# Reshaping a nanobody against a LexA DNA-binding domain

The surface covered by the nanobody combined an arginine-rich stretch near the target's N-terminus, a largely hydrophobic patch of helices and loops, and an acidic C-terminal tail. The target was a LexA repressor DNA-binding domain-containing protein from Chloroflexota. All structures and binding effects described here were computed, not measured, and could be mistaken.

Target sequence: MTTSMPRRMQPITRKVYIFVRDYIHDNRRSPTLREIGNACYISHTSVIRHLDKLEGMGWLEREPNMPRSMRLGDLAPDAD

Starting nanobody: QVQLVESGGGLVQPGGSLRLSCAASGFTFTDYLMNWYRQVPGQGLEWVTSISRGGKTGYADSVKGRFTVSRDNPKSTVSLQMNSLKPEDTGVYYCMALDTRNPEIEHWGQGTQVTVSS

Co-folded model of the target and the binder:
Amino acid sequence: MTTSMPRRMQPITRKVYIFVRDYIHDNRRSPTLREIGNACYISHTSVIRHLDKLEGMGWLEREPNMPRSMRLGDLAPDAD
Amino acid sequence: QVQLVESGGGLVQPGGSLRLSCAASGFTFTDYLMNWYRQVPGQGLEWVTSISRGGKTGYADSVKGRFTVSRDNPKSTVSLQMNSLKPEDTGVYYCMALDTRNPEIEHWGQGTQVTVSS
Repeated sequence: MTTSMPRRMQPITRKVYIFVRDYIHDNRRSPTLREIGNACYISHTSVIRHLDKLEGMGWLEREPNMPRSMRLGDLAPDAD
Repeated sequence: QVQLVESGGGLVQPGGSLRLSCAASGFTFTDYLMNWYRQVPGQGLEWVTSISRGGKTGYADSVKGRFTVSRDNPKSTVSLQMNSLKPEDTGVYYCMALDTRNPEIEHWGQGTQVTVSS
């Protein structure tokens, strides 16, 4: 029997989303890239890659080159 | 118990149209973000479109202007109208429901094949 790749959202992408969501809820401001990397145990480059994916799907929004500018996007699971 | 059943796939010529449907059961449909994903053989799973509980929609750049997602909450269905189909759209299309209260919970359908070929 051949095992196919699992159909699911990449687990680390989901972990990044959940951290950002909870951080905004708890602190009333977005986290920095450093805070995300530390909390999720991933490199700076990896944080950027996952944030780009989340932005593309409409789960997060942010302003380029503005620290702490992340907010939940219109298509985030919790948006409505 | 929980079930998502996709239908409406098939073989179509380039430039043609298809309408996919996803029938949901076993959960409170109005609590879920509904999604379409596709998988091209030899490539990863690609997000195509989403529709929120409140009806807000988003689309991958590759399908904007050609695809339209909609949901019918009383009937617990989500639909994907696909127009101006291209060979690049060929793949297995999956419906996915994401619980807005517990976003770790994902429900996936079995998929429906769409083939765009002359």

Numbering is sequential along each chain, rather than following an antibody scheme. Every swap was made in the nanobody, on the best design so far, called the template.

Initially, nanobody Leu33 (CDR1) and Leu98 (CDR3) lay against target Trp59 and Pro77. In the nanobody's framework, Trp47 covered target Gly56 and Met57, while Tyr94 and Trp108 met target Arg7. Nanobody Lys56 (CDR2) and Glu106 (CDR3) formed salt bridges with target Asp74 and Arg14, respectively.

## Arg53→Lys and Thr100→Ser

This mutant was expected to bind about as well as the template, which was retained. In CDR2, Lys53 rested against target Asp80, which arginine had only grazed. In CDR3, Ser100, lacking threonine's methyl group, loosened the contact with target Pro77. The two effects may have cancelled.

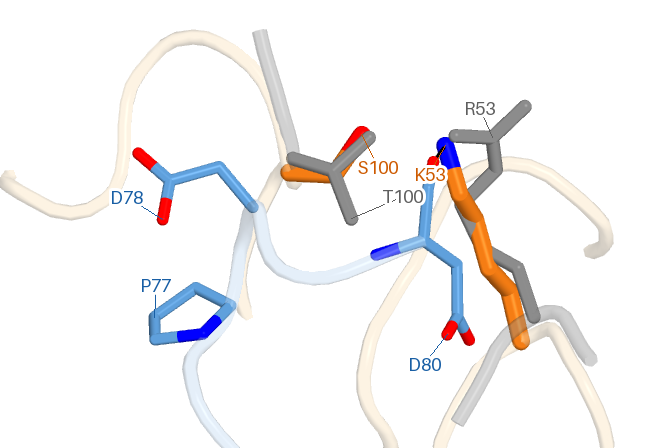
Thr100→Ser and Arg53→Lys beside target Pro77, Asp78 and Asp80, with old side chains gray, new ones orange and target residues blue. Here and below, any dashes link polar atoms that lie close in one sampled model; some don't hold up in repeat predictions, and the text doesn't count them.

## Ser50→Asn and Pro103→Gln

Per the model, these swaps probably lowered affinity sharply. Ser50 in CDR2 had skimmed target Leu75, and Pro103 in CDR3 had rested on target Pro77. The variant could not be placed reliably. Polar amides may have suited these nonpolar neighbours poorly.

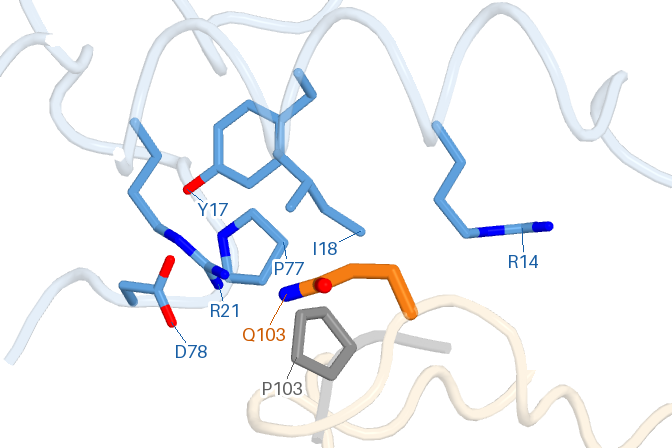
Pro103→Gln near target Tyr17, Ile18 and Pro77.

## Thr100→Phe and Pro103→Glu

With this pair, predicted binding appeared greatly diminished. Both original residues had leaned on target Pro77, and no convincing arrangement survived. The phenyl ring may have crowded the site, or the carboxylate been repelled by the acidic tail.

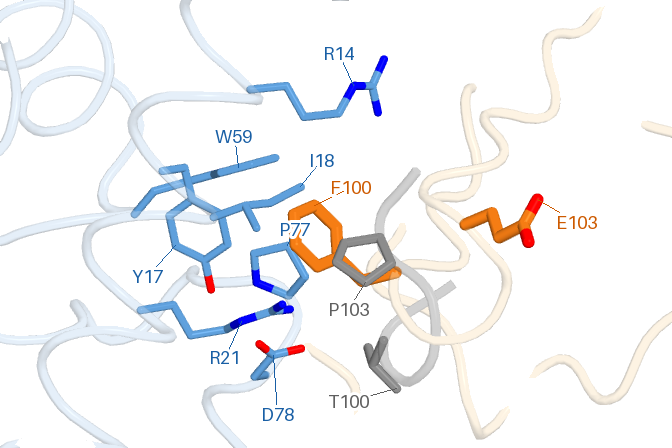
Thr100→Phe and Pro103→Glu overlaid on the template's pose, near target Tyr17, Pro77 and Asp78.

## Leu98→Pro and Glu106→Lys

When evaluated, these swaps badly hurt predicted binding and left the docking uncertain. Proline removed the leucine that had covered target Trp59 and Pro77, while lysine put a positive charge where glutamate had paired with target Arg14. Either could have been responsible.

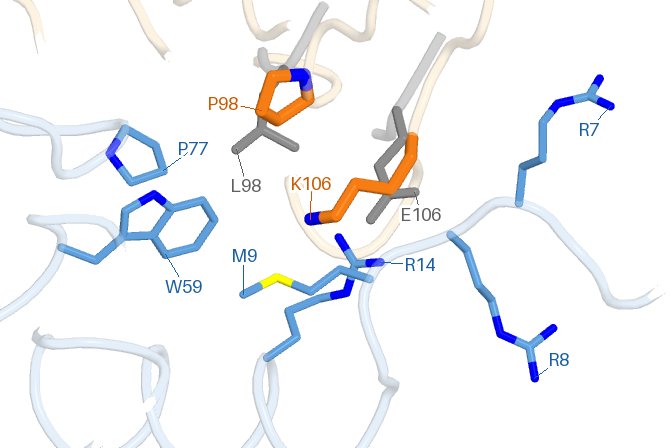
Leu98→Pro and Glu106→Lys overlaid on the template's pose, near target Arg14, Trp59 and Pro77.

## Ser52→Thr and Glu104→Ile

This mutant was expected to bind far more avidly and became the template. In CDR2, Ser52 had only brushed the target's tail, whereas Thr52 sat against target Leu75 and hydrogen-bonded to target Asp80. In CDR3, position 104 exchanged contact with target Ile18 for target Arg14.

The nanobody also shifted, bringing its Pro103 onto target Tyr17 and Ile18 and letting its Arg101 form a backbone hydrogen bond with target Arg21. This variant alone could not divide the credit between the swaps.

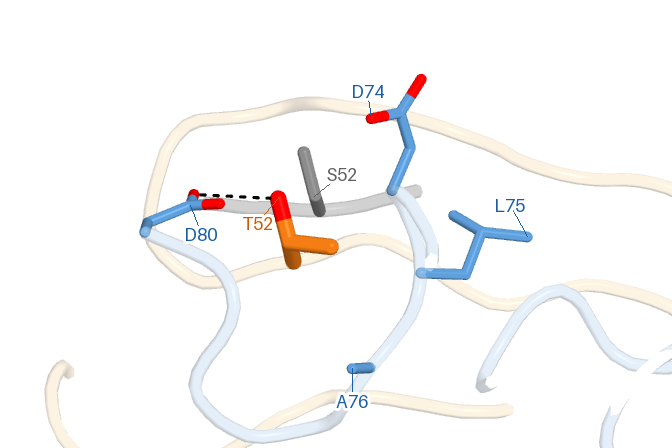
Ser52→Thr beside target Asp74, Leu75 and Asp80.

## Gly55→Ser and Gly58→Ser

According to the model, these CDR2 swaps probably reduced affinity. Position 55 lost its faint contact with target Asp80, and position 58 still only skirted target Leu75. Hydrogen bonds from nanobody Gly54 and Thr52 to target Asp80 disappeared, suggesting that the loop needed glycine's small size or backbone freedom.

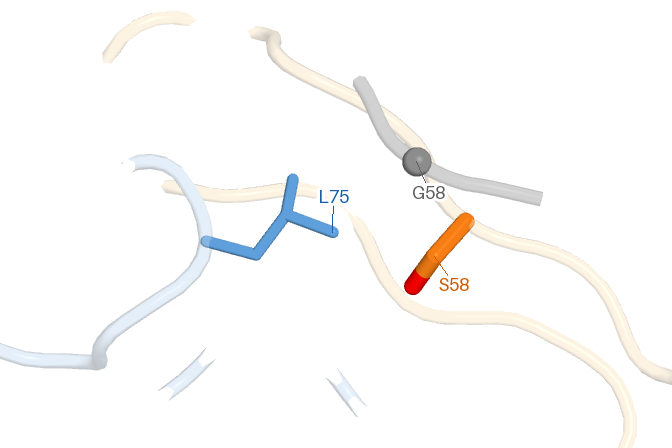
Gly58→Ser beside target Leu75.

## Thr52→Ser

With this reversal, modelled binding appeared much weaker. Serine gave up both the packing against target Leu75 and the hydrogen bond to target Asp80. Because nanobody Ile104 remained, the variant isolated the value of threonine, whose methyl group probably helped seat the loop.

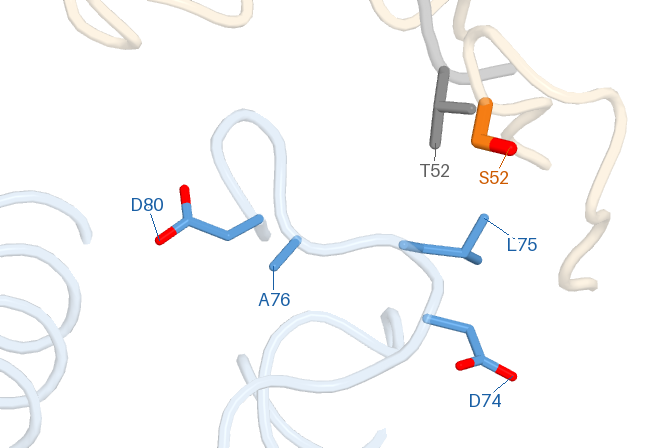
Thr52→Ser beside target Asp74, Leu75 and Asp80.

## Pro103→Ile

On evaluation, this swap helped predicted binding, and it joined the template. Isoleucine kept proline's contacts with target Tyr17, Ile18 and Pro77 and the backbone hydrogen bond to target Arg14, while adding packing against that arginine. The larger hydrophobic side chain presumably filled the patch better.

Nanobody Glu106 and Trp108 gained hydrogen bonds to the backbone of target Met9 and Arg7, respectively, although those to target Asp80 and Arg21 were lost.

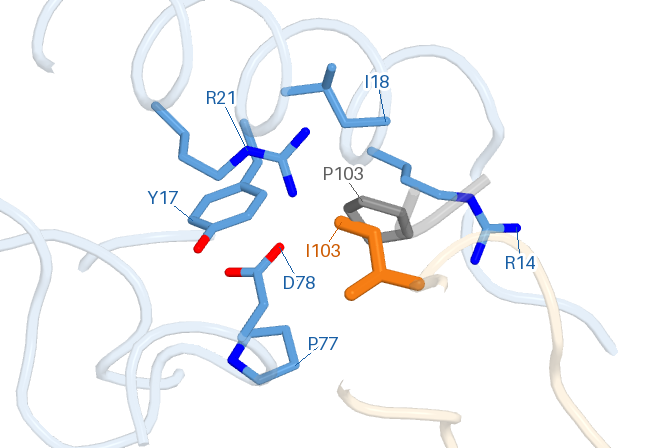
Pro103→Ile among target Arg14, Tyr17, Ile18 and Pro77.

## Ile104→Pro

This mutant was expected to bind far less avidly, and no dependable pose emerged. Ile104 had by then been only lightly touching target Arg14 and Ile18, so lost contacts explained little. Proline's constrained backbone may have distorted CDR3.

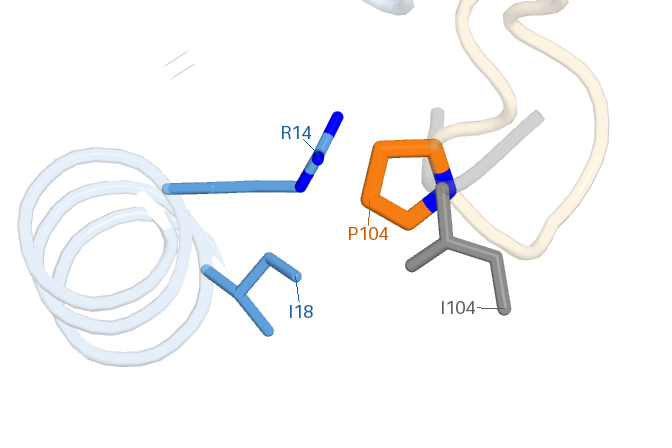
Ile104→Pro overlaid on the template's pose, near target Arg14 and Ile18.

## Thr100→Tyr and Ile103→Glu

Per the model, this pair probably cut affinity severely, leaving no credible complex. Tyrosine added bulk beside target Pro77, and glutamate put a charge where isoleucine had covered target Tyr17 and Ile18. An aromatic at 100 again accompanied an acid at 103, so their effects remained inseparable.

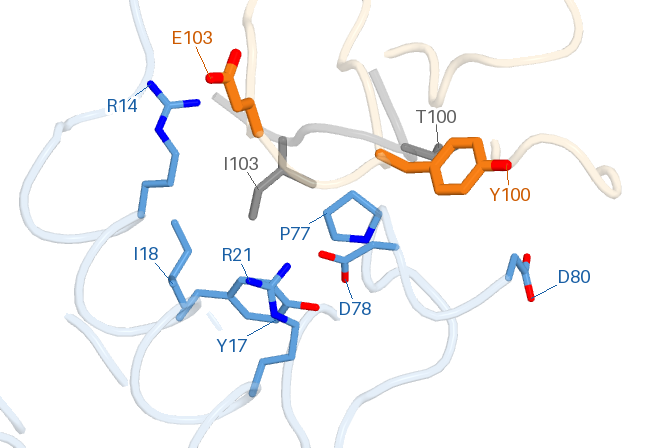
Thr100→Tyr and Ile103→Glu overlaid on the template's pose, near target Tyr17, Ile18 and Pro77.

## Arg53→Tyr and Lys56→Arg

With these swaps, computed binding appeared greatly diminished. Tyr53 lost arginine's glancing contact with target Asp80, while Arg56, like the lysine by then, hardly reached target Asp74 and Leu75. Nanobody Trp108 lost its hydrogen bond to target Arg7. Less positive charge near the acidic tail may have contributed, but the contacts scarcely explained so large a drop.

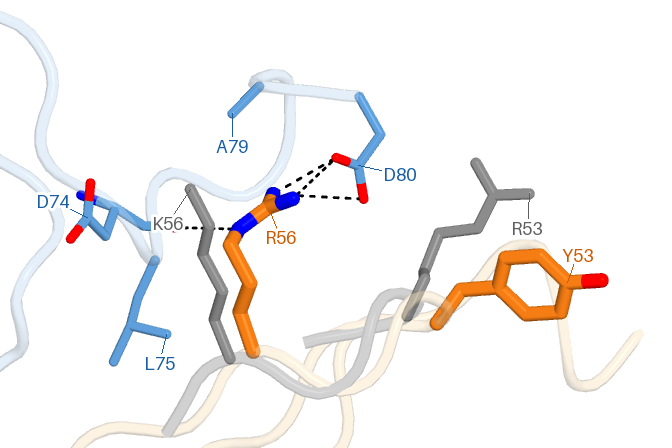
Arg53→Tyr and Lys56→Arg near target Asp74, Leu75 and Asp80.

## Leu33→Phe and Glu106→Trp

Evaluation showed this pair hurting predicted binding badly, with no trustworthy placement. Phenylalanine may have overfilled leucine's space against target Trp59 and Pro77. Tryptophan could neither reproduce glutamate's salt bridge to target Arg14 nor accept its hydrogen bond from the target Met9 backbone.

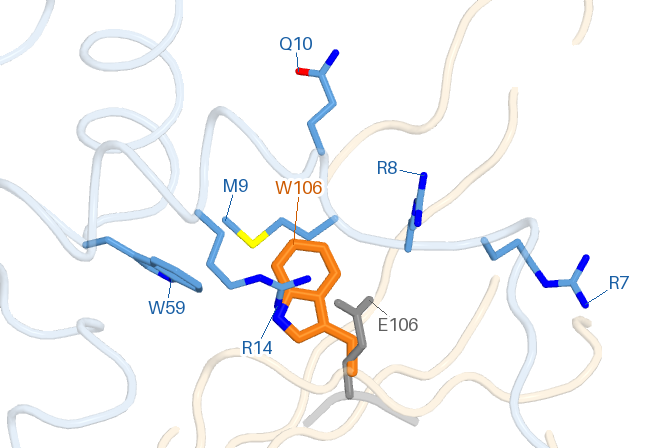
Glu106→Trp overlaid on the template's pose, near target Arg8, Met9 and Arg14.

## Gly58→Asp

This mutant was expected to bind much less avidly, and its position on the target was unresolved. Glycine had sat at the edge of target Leu75, where there may have been little room for a side chain, particularly a charged one.

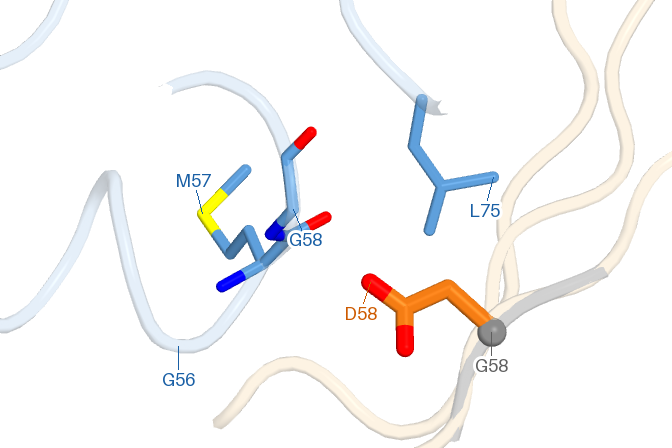
Gly58→Asp overlaid on the template's pose, near target Met57 and Leu75.

## Ile103→Val and Ile104→Leu

By the model's estimate, these swaps probably lowered affinity. The shorter Val103 no longer packed against target Arg14, although Leu104 settled onto target Arg14 and Ile18. Nanobody Glu106 and Trp108 lost their hydrogen bonds to the target backbone, which may have outweighed the new packing.

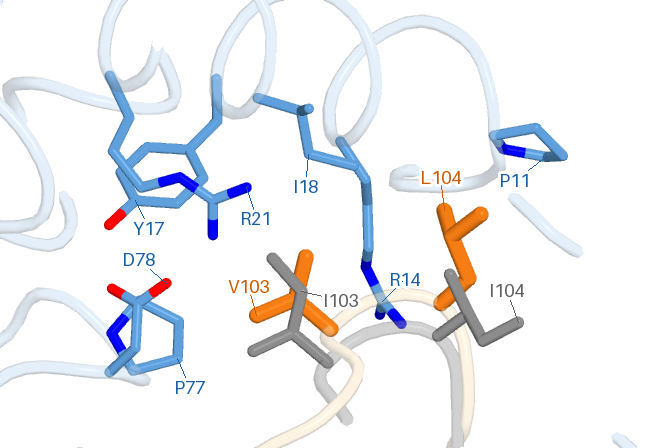
Ile103→Val and Ile104→Leu among target Arg14, Tyr17, Ile18 and Pro77.

## Gly58→Trp

With this swap, predicted binding appeared drastically reduced, and the nanobody found no reliable seat. Even a large hydrophobic ring failed to exploit nearby target Leu75. Together with the serine and aspartate variants, this suggested a limit on space or backbone shape.

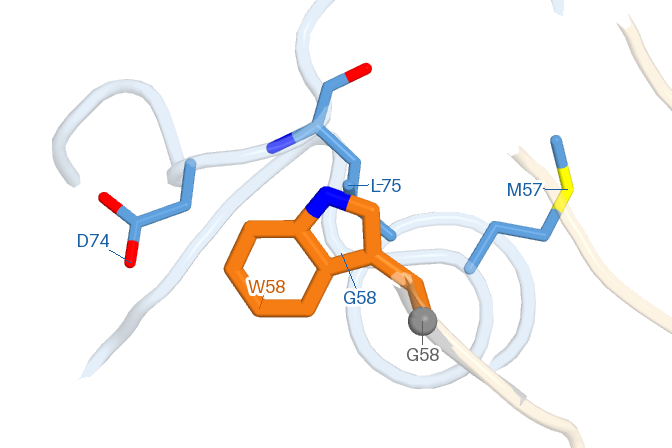
Gly58→Trp overlaid on the template's pose, near target Met57, Asp74 and Leu75.

## Thr52→Gly

When evaluated, this swap hurt predicted binding. Glycine kept only a trace of threonine's contact with target Leu75. Since this template already lacked the hydrogen bond to target Asp80, the result pointed to packing as an important part of threonine's role.

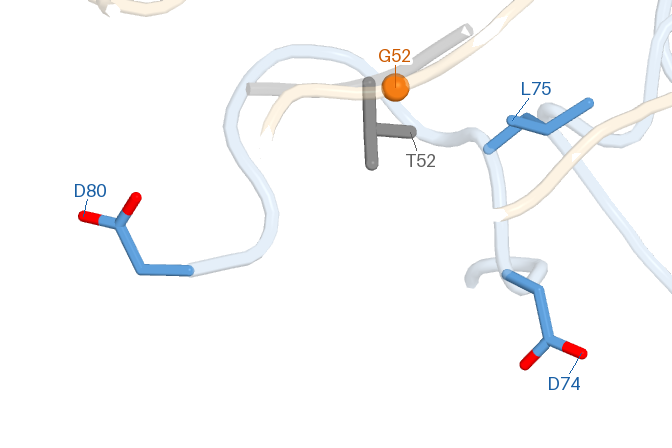
Thr52→Gly beside target Asp74, Leu75 and Asp80.

## Ser50→Tyr and Lys56→Met

This mutant was expected to bind far less avidly and yielded no believable docking. Both original residues had been marginal neighbours of target Leu75. Tyrosine may have been too bulky, while methionine removed a positive charge near target Asp74.

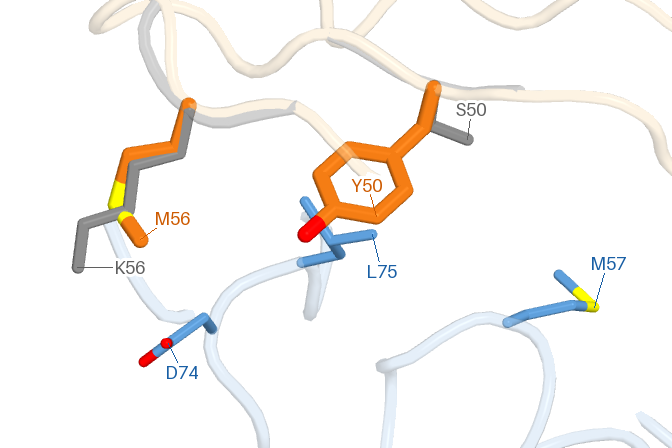
Ser50→Tyr and Lys56→Met overlaid on the template's pose, near target Met57, Asp74 and Leu75.

## Thr100→Lys

Per the model, this swap probably lowered affinity steeply. Lysine gave up threonine's close fit on target Pro77 and only grazed target Asp78. Nanobody Glu106 gained a salt bridge to target Arg8, but both it and nanobody Trp108 lost their hydrogen bonds to the target backbone. A compact residue seemed better suited here.

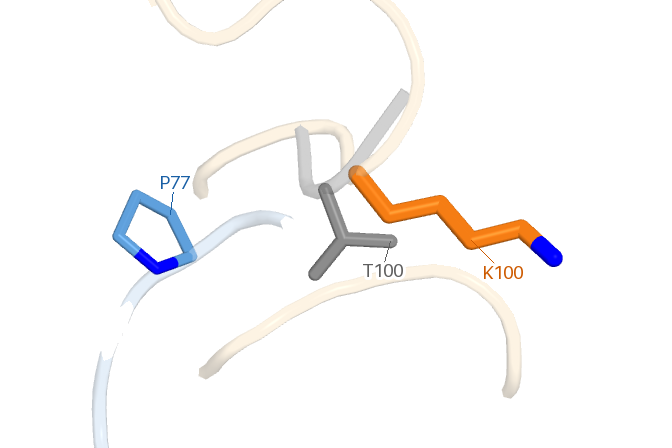
Thr100→Lys beside target Pro77.

## Leu98→Phe

With this swap, modelled binding appeared greatly diminished. Phenylalanine kept leucine's contacts with target Trp59 and Pro77 and even reached target Met9. The contacts therefore did not explain the loss, though the rigid ring may have strained the fit.

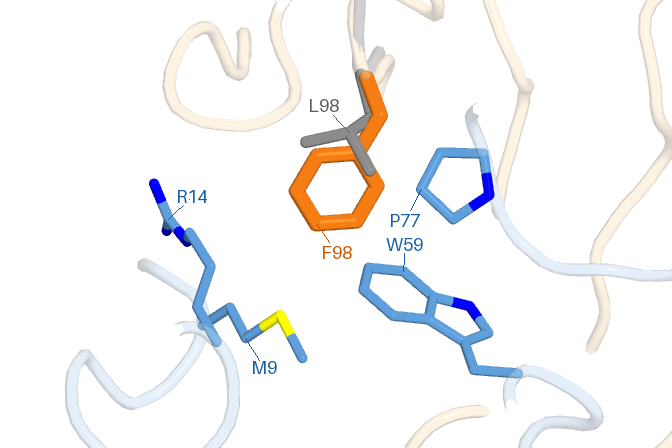
Leu98→Phe among target Met9, Trp59 and Pro77.

## The resulting design

The best design carried Ser52→Thr, Pro103→Ile and Glu104→Ile. It was predicted to bind far better than the starting nanobody, with moderate confidence in the modelled interface.

Final nanobody: QVQLVESGGGLVQPGGSLRLSCAASGFTFTDYLMNWYRQVPGQGLEWVTSITRGGKTGYADSVKGRFTVSRDNPKSTVSLQMNSLKPEDTGVYYCMALDTRNIIIEHWGQGTQVTVSS

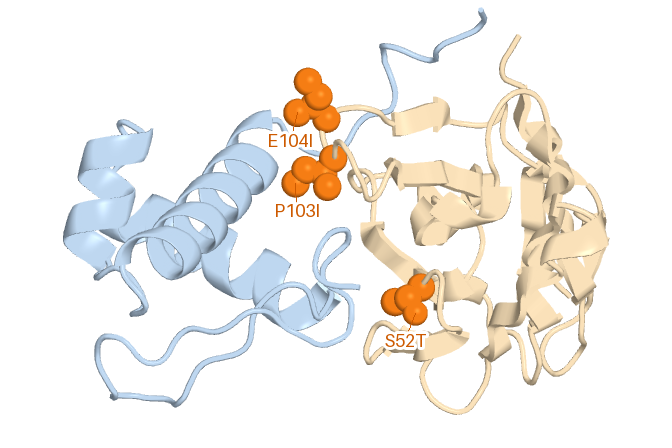
The final complex, with the target pale blue, the nanobody pale orange and the changed side chains as orange spheres.

## What this target wants from a binder

The predictions favored aliphatic side chains on the hydrophobic patch: nanobody Leu33 and Leu98 against target Trp59 and Pro77, and nanobody Ile103 across target Arg14, Tyr17, Ile18 and Pro77. Compact threonines suited nanobody positions 52 and 100, beside target Leu75 and Pro77, respectively.

The favored design also retained Glu106 to pair with target Arg14, and framework aromatics: Trp47 over target Gly56, Met57 and Leu75, and Tyr94 and Trp108 against target Arg7. Those aromatics were never varied.

The predictions argued against replacing nanobody Gly58, shrinking Thr52, or introducing phenylalanine at 98, lysine at 100 or proline at 104. Evidence from paired swaps, and thus less certain, also discouraged extra bulk at nanobody positions 33 and 50, aromatics at 100, polar residues at 103 and loss of the acid at 106.